# Side chains at the interface of a minibinder and an ABC transporter subunit

The target is an ABC transporter ATP-binding protein from Streptosporangiales: MTLEIGGLTVRFGGVTALSEVDLTVRPGELVGLIGPNGAGKTTLFDCLTRRVEPAAGRMRFEGAGLEGTAPHEVAGRGIARTFQQLGLFPGLSVRENVMVGAHRHGRSGFGAAAIRPGRVRREERAIRRIADEALDRVGLLPLADHPAAHLPHGILKRVEIARALAVRPRLLLLDEPVSGLGHDEIADLARLVRDMHFTSDIMIIVVEHHMEFVMNLCERIVCLDSGRKIADGASGHVRRDPRVIDAYLGVVPWASPAGRP

The starting design is a 76-residue helical minibinder: MTRAEKMIEYAEELFEQGLSARDALRKALKKFGLTLDELEEASDAFEELAEMGGEAGERMREYLEIAQFYVMVYEN

The site combines a largely nonpolar patch, including target M211, M215, V244, I245, Y248 and L249, with polar neighbours such as N37, H209 and E212. The binder lays helix 4 across it, while helix 2 approaches target A247 and L249.

All structures and binding outcomes here are computed, not measured. Each trial mutates the best design so far and is compared with it, and mutations are carried forward only where stated.

## Helix 4 and the binder's C-terminus

Trial 1. What does F69S, in binder helix 4, do?

Result: The design is predicted to bind far worse. The phenylalanine lies against target M211, R239, V244, I245, Y248 and L249, whereas the serine variant cannot be placed reliably. A small polar group probably cannot cover this greasy surface.

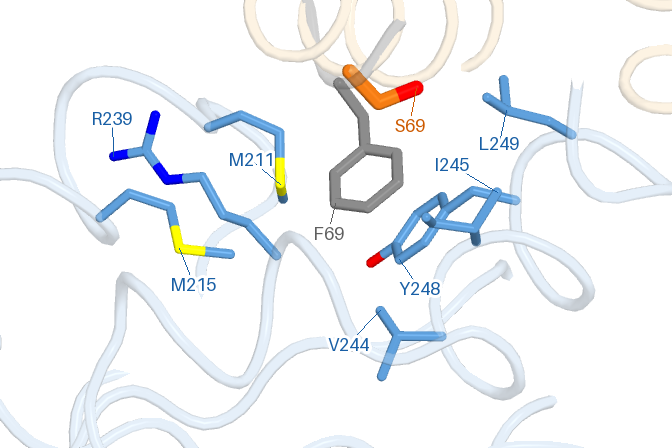
F69S laid onto the earlier pose, with the old side chain gray, the new one orange and target residues, including M211, I245 and Y248, blue. The close-ups each come from a single predicted structure, whose polar contacts are dashed; a bond that most other predictions lack is treated as absent in the text.

Trial 2. How does N76Q, at the binder's last residue, fare?

Result: It ranks about the same and is not kept. Asparagine only grazes target R239 and R240. The longer glutamine rests against R240, and binder L29, Y70 and Y74 gain contact with target W254, without evident benefit.

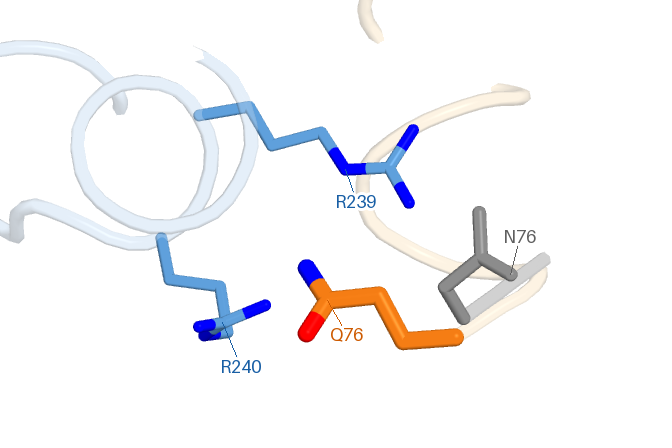
N76Q beside target R239 and R240.

Trial 3. What happens with F69P in the binder?

Result: The modelled interaction gets much weaker, and no dependable pose emerges. Proline gives up the aromatic ring that covers the nonpolar patch and, lacking a backbone NH, may also distort helix 4.

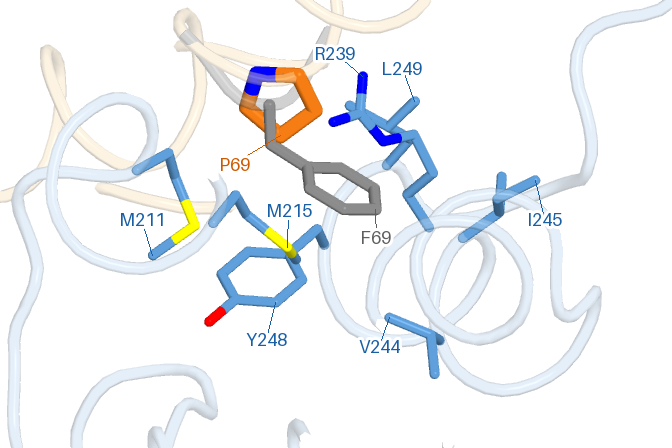
F69P laid onto the earlier pose, near target M211, I245 and Y248.

## Around target L249

Trial 4. How does R26L, in binder helix 2, change the prediction?

Result: The design is predicted to bind better, and R26L is kept. Leucine retains arginine's contact with target L249 and adds W254, nonpolar neighbours that plausibly suit it. Elsewhere, binder E47 and L64 engage target H210, and binder R61 hydrogen-bonds to target S179.

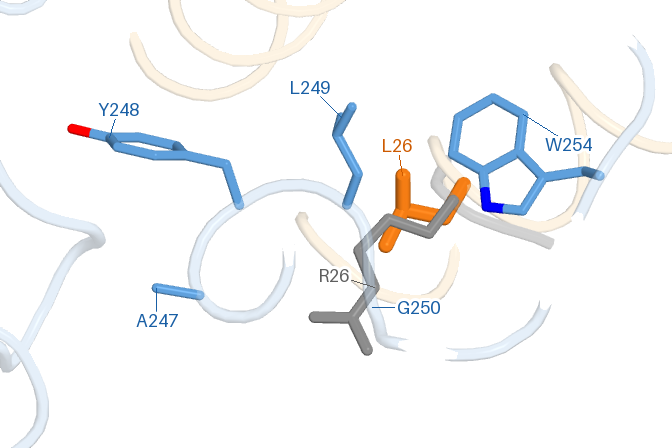
R26L beside target L249 and W254.

Trial 5. What does L26K do at the same position?

Result: It ranks far worse. Leucine's packing against target L249 and W254 gives way to an uncertain pose. A charge may be unwelcome there, but arginine does support a pose, so charge alone cannot explain the drop.

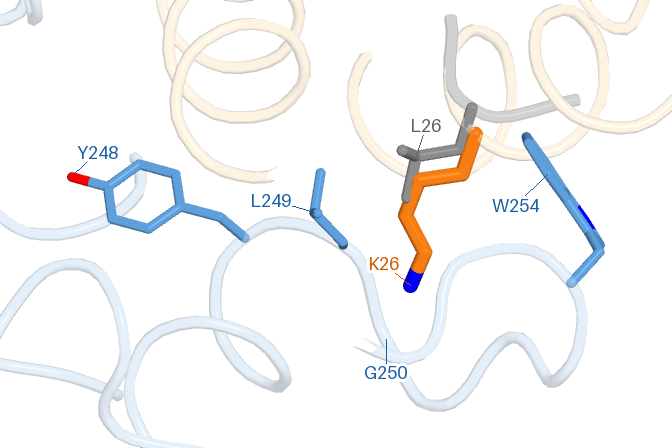
L26K near target L249 and W254.

Trial 6. How does R22K, also in binder helix 2, compare?

Result: This is a poorer predicted binder. The side chain's hydrogen bond moves from the backbone of target A247 to that of Y248, and lysine touches L249. Other contacts rearrange, with binder L34 and L36 losing their hold on target A258 and P257. Preserving the charge is apparently insufficient.

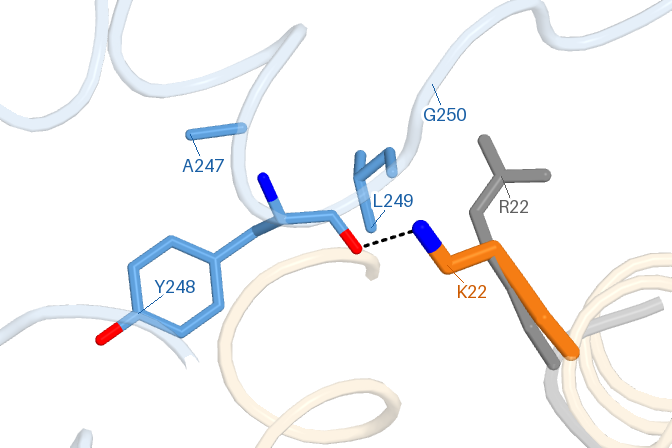
R22K near target A247, Y248 and L249, with the old binder laid onto the new pose.

Trial 7. What follows from Y70M in binder helix 4?

Result: Predicted binding is far worse. Tyrosine lies against target L249, W254 and P257 and hydrogen-bonds to the A255 backbone. With methionine, the binder's placement is unreliable, perhaps because both ring and hydroxyl are gone.

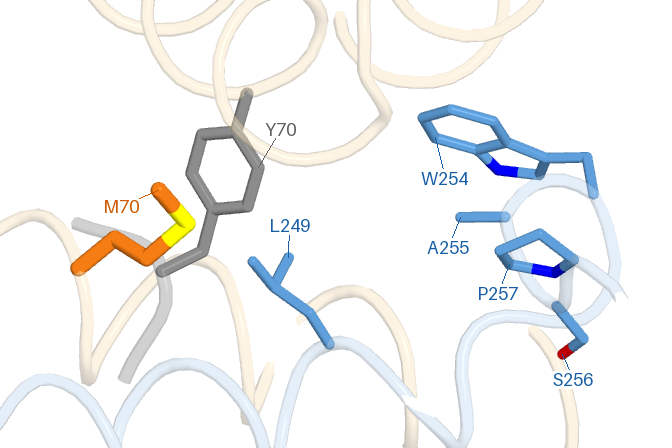
Y70M among target L249, W254, A255 and P257.

## Around target E176 and H209

Trial 8. How does R61K, in binder helix 4, fare?

Result: The modelled interaction gets stronger, and R61K is carried forward. Both residues form a salt bridge with target E176, but lysine trades a hydrogen bond to S179 for packing against H209. Its slimmer tip may fit this spot better.

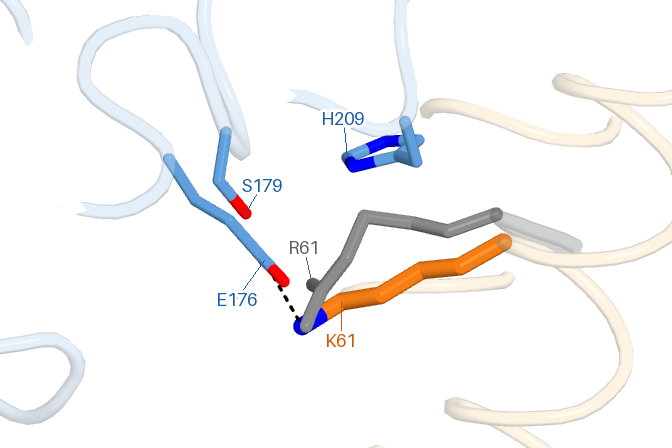
R61K beside target E176, S179 and H209.

Trial 9. What about K61Y at that position?

Result: The design ranks worse. Tyrosine loses the salt bridge to target E176 and merely brushes S179, G180 and H209, suggesting that a flexible, positive side chain is more useful here than a ring.

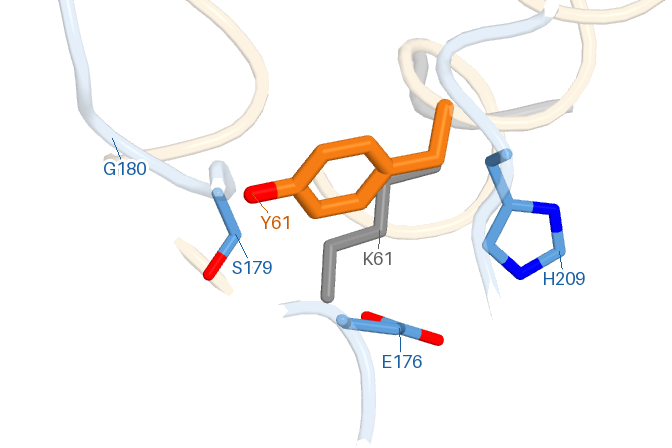
K61Y near target E176, S179, G180 and H209.

Trial 10. What does E65S, one turn along the binder helix, do?

Result: It gives a better predicted binder, which becomes the best design so far. Glutamate touches target H209, M211 and Y248 and hydrogen-bonds to Y248. Serine still touches Y248 but bonds to the H209 backbone, possibly avoiding the cost of burying a charge.

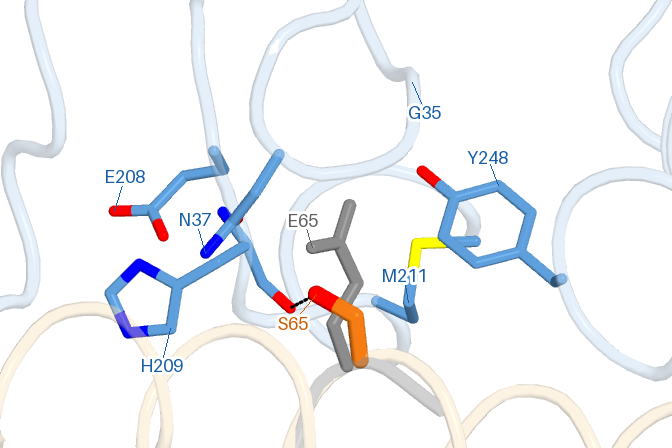
E65S among target H209, M211 and Y248.

## The nonpolar patch and its flanks

Trial 11. How does the binder respond to R22T?

Result: It is predicted to bind worse. Arginine now hydrogen-bonds to the backbone of target D246, while threonine makes no lasting contact. It is probably too short to span the gap.

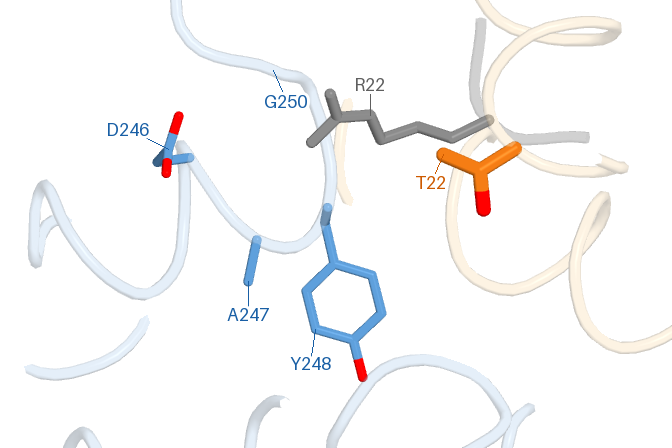
R22T near target D246, A247 and Y248.

Trial 12. What do binder mutations L26F and K61T do together?

Result: The pair ranks far worse. Phenylalanine keeps target L249 but loses W254, and threonine keeps H209 but loses the E176 salt bridge. Hydrogen bonds elsewhere are lost, and binder E40, though gaining target H183, approaches the like-charged target E212. Neither mutation can be blamed alone.

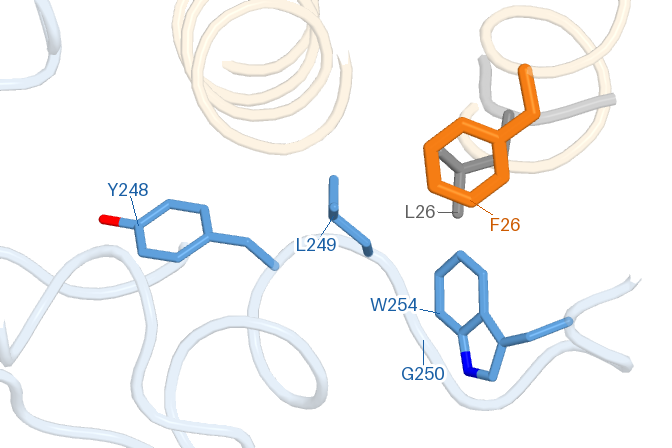
L26F beside target L249 and W254.

Trial 13. What is the effect of F69G in the binder?

Result: The modelled interaction gets much weaker. Glycine only skims target Y248 and L249, and the binder sits differently. As with serine and proline, the likely cause is losing the ring that covers the nonpolar patch.

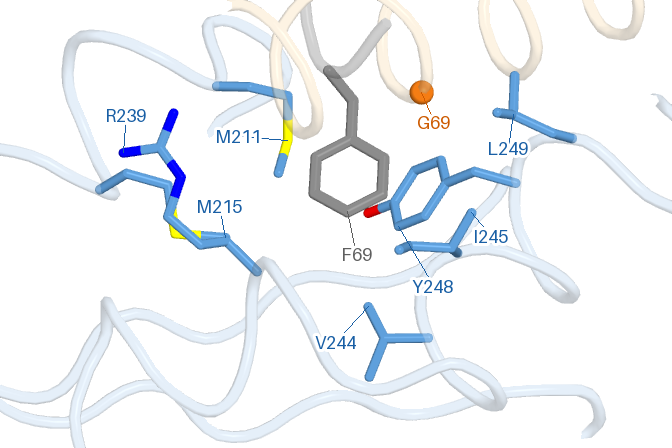
F69G near target M211, I245, Y248 and L249.

Trial 14. How does K30E, in binder helix 2, compare?

Result: Predicted binding is essentially unchanged, and K30 stays. Lysine leans on target W254, whereas glutamate finds no stable partner, so this contact seems dispensable.

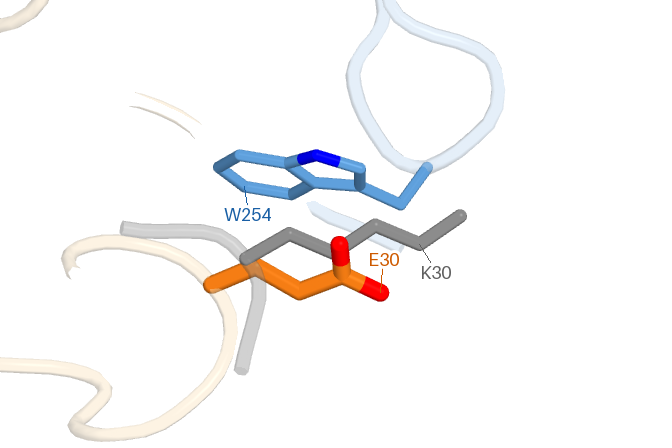
K30E beside target W254.

## The target loops at H210 and N37

Trial 15. What does L64G, in binder helix 4, do?

Result: It makes a poorer predicted binder. Leucine rests against target H209 and H210, while glycine holds on to neither. Glycine's flexibility may also loosen the helix.

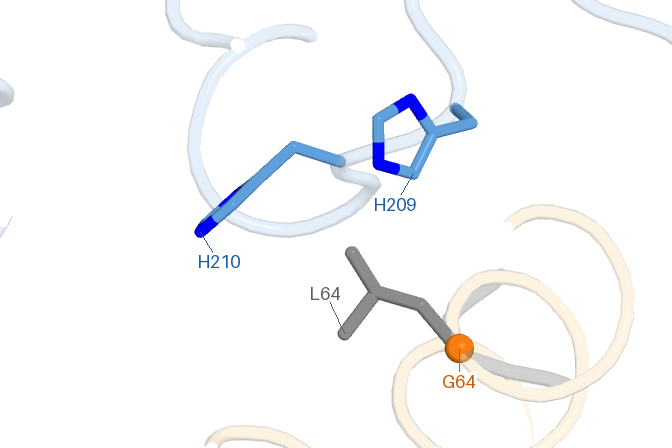
L64G near target H209 and H210.

Trial 16. How does E58D, earlier in that helix, fare?

Result: The ranking hardly moves, and E58 stays. Either residue hydrogen-bonds to target N37 through its own backbone, which probably makes the shortening unimportant.

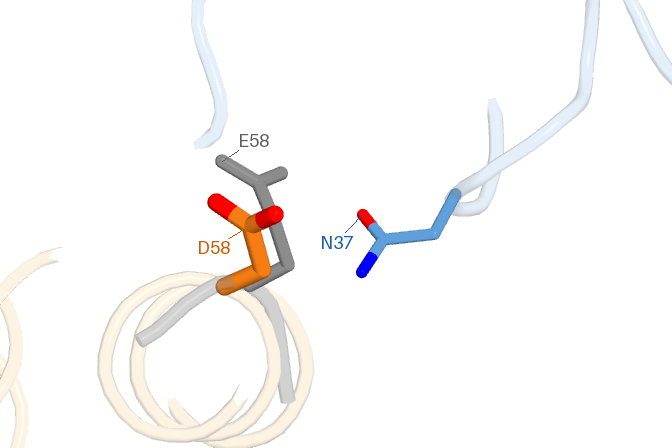
E58D beside target N37.

Trial 17. What happens with Q68H in binder helix 4?

Result: The design is predicted to bind far worse. Glutamine hydrogen-bonds to target H210 and the backbone of M211 and E212. Histidine still touches H210 and M211 but makes none of these bonds, presumably because its rigid ring cannot match the amide's geometry.

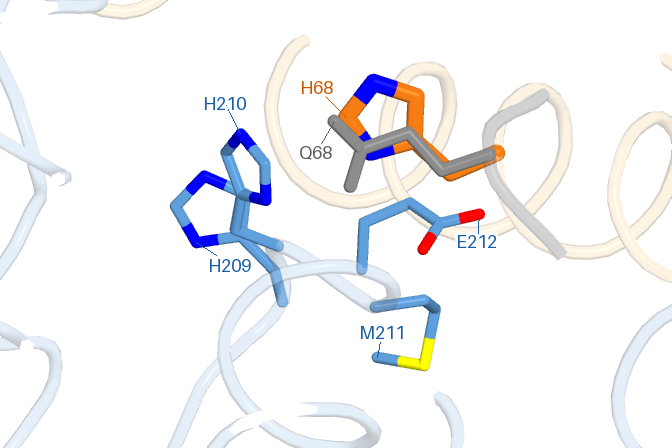
Q68H among target H210, M211 and E212.

Trial 18. What do L26M and E47M, in binder helices 2 and 3, do together?

Result: The design ranks better, and both are kept. Binder M26 retains target L249 but not W254, while binder M47 touches target H210 as glutamate does. Binder R22 gains contact with target L249 and G250. These contacts do not clearly explain the gain, and neither mutation is tested alone.

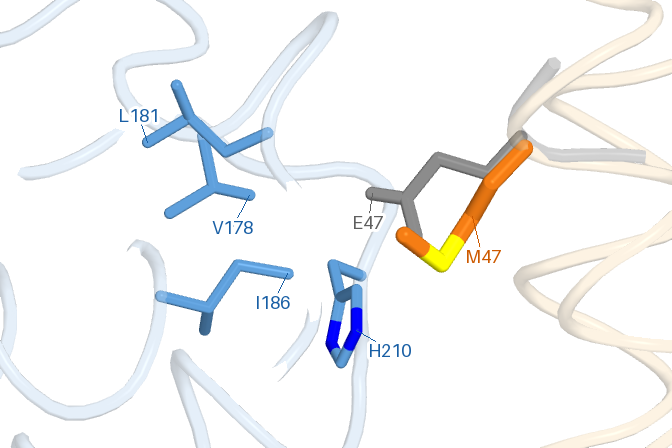
E47M near target V178, L181, I186 and H210.

## What this target wants

The best design overall carries R26M, E47M, R61K and E65S and ranks far better than the start: MTRAEKMIEYAEELFEQGLSARDALMKALKKFGLTLDELEEASDAFMELAEMGGEAGERMKEYLSIAQFYVMVYEN

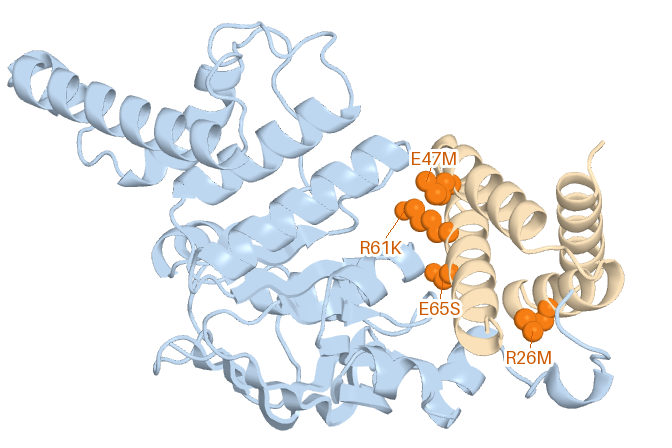
The final complex, with the target pale blue, the binder pale orange and side chains that differ from the start as orange spheres.

The predictions favor an interface built on binder helix 4, with a large nonpolar ring at 69 over the target's nonpolar patch and glutamine at 68 bonding to the adjacent backbone. They also favor lysine at 61 opposite target E176, leucine at 64 against target H210, and small, neutral serine at 65. Tyrosine is preferred to methionine at binder position 70, although it is not among the final contacts.

Elsewhere on the binder, they favor arginine at 22 to reach the target backbone and leucine or methionine at 26 beside target L249, with methionine supported only alongside M47. The mutations tried at binder positions 30, 58 and 76 matter little. The changes to avoid, by these predictions, are shrinking binder residues 22, 64 or 69, placing lysine at 26 or histidine at 68, and giving up the salt bridge at 61.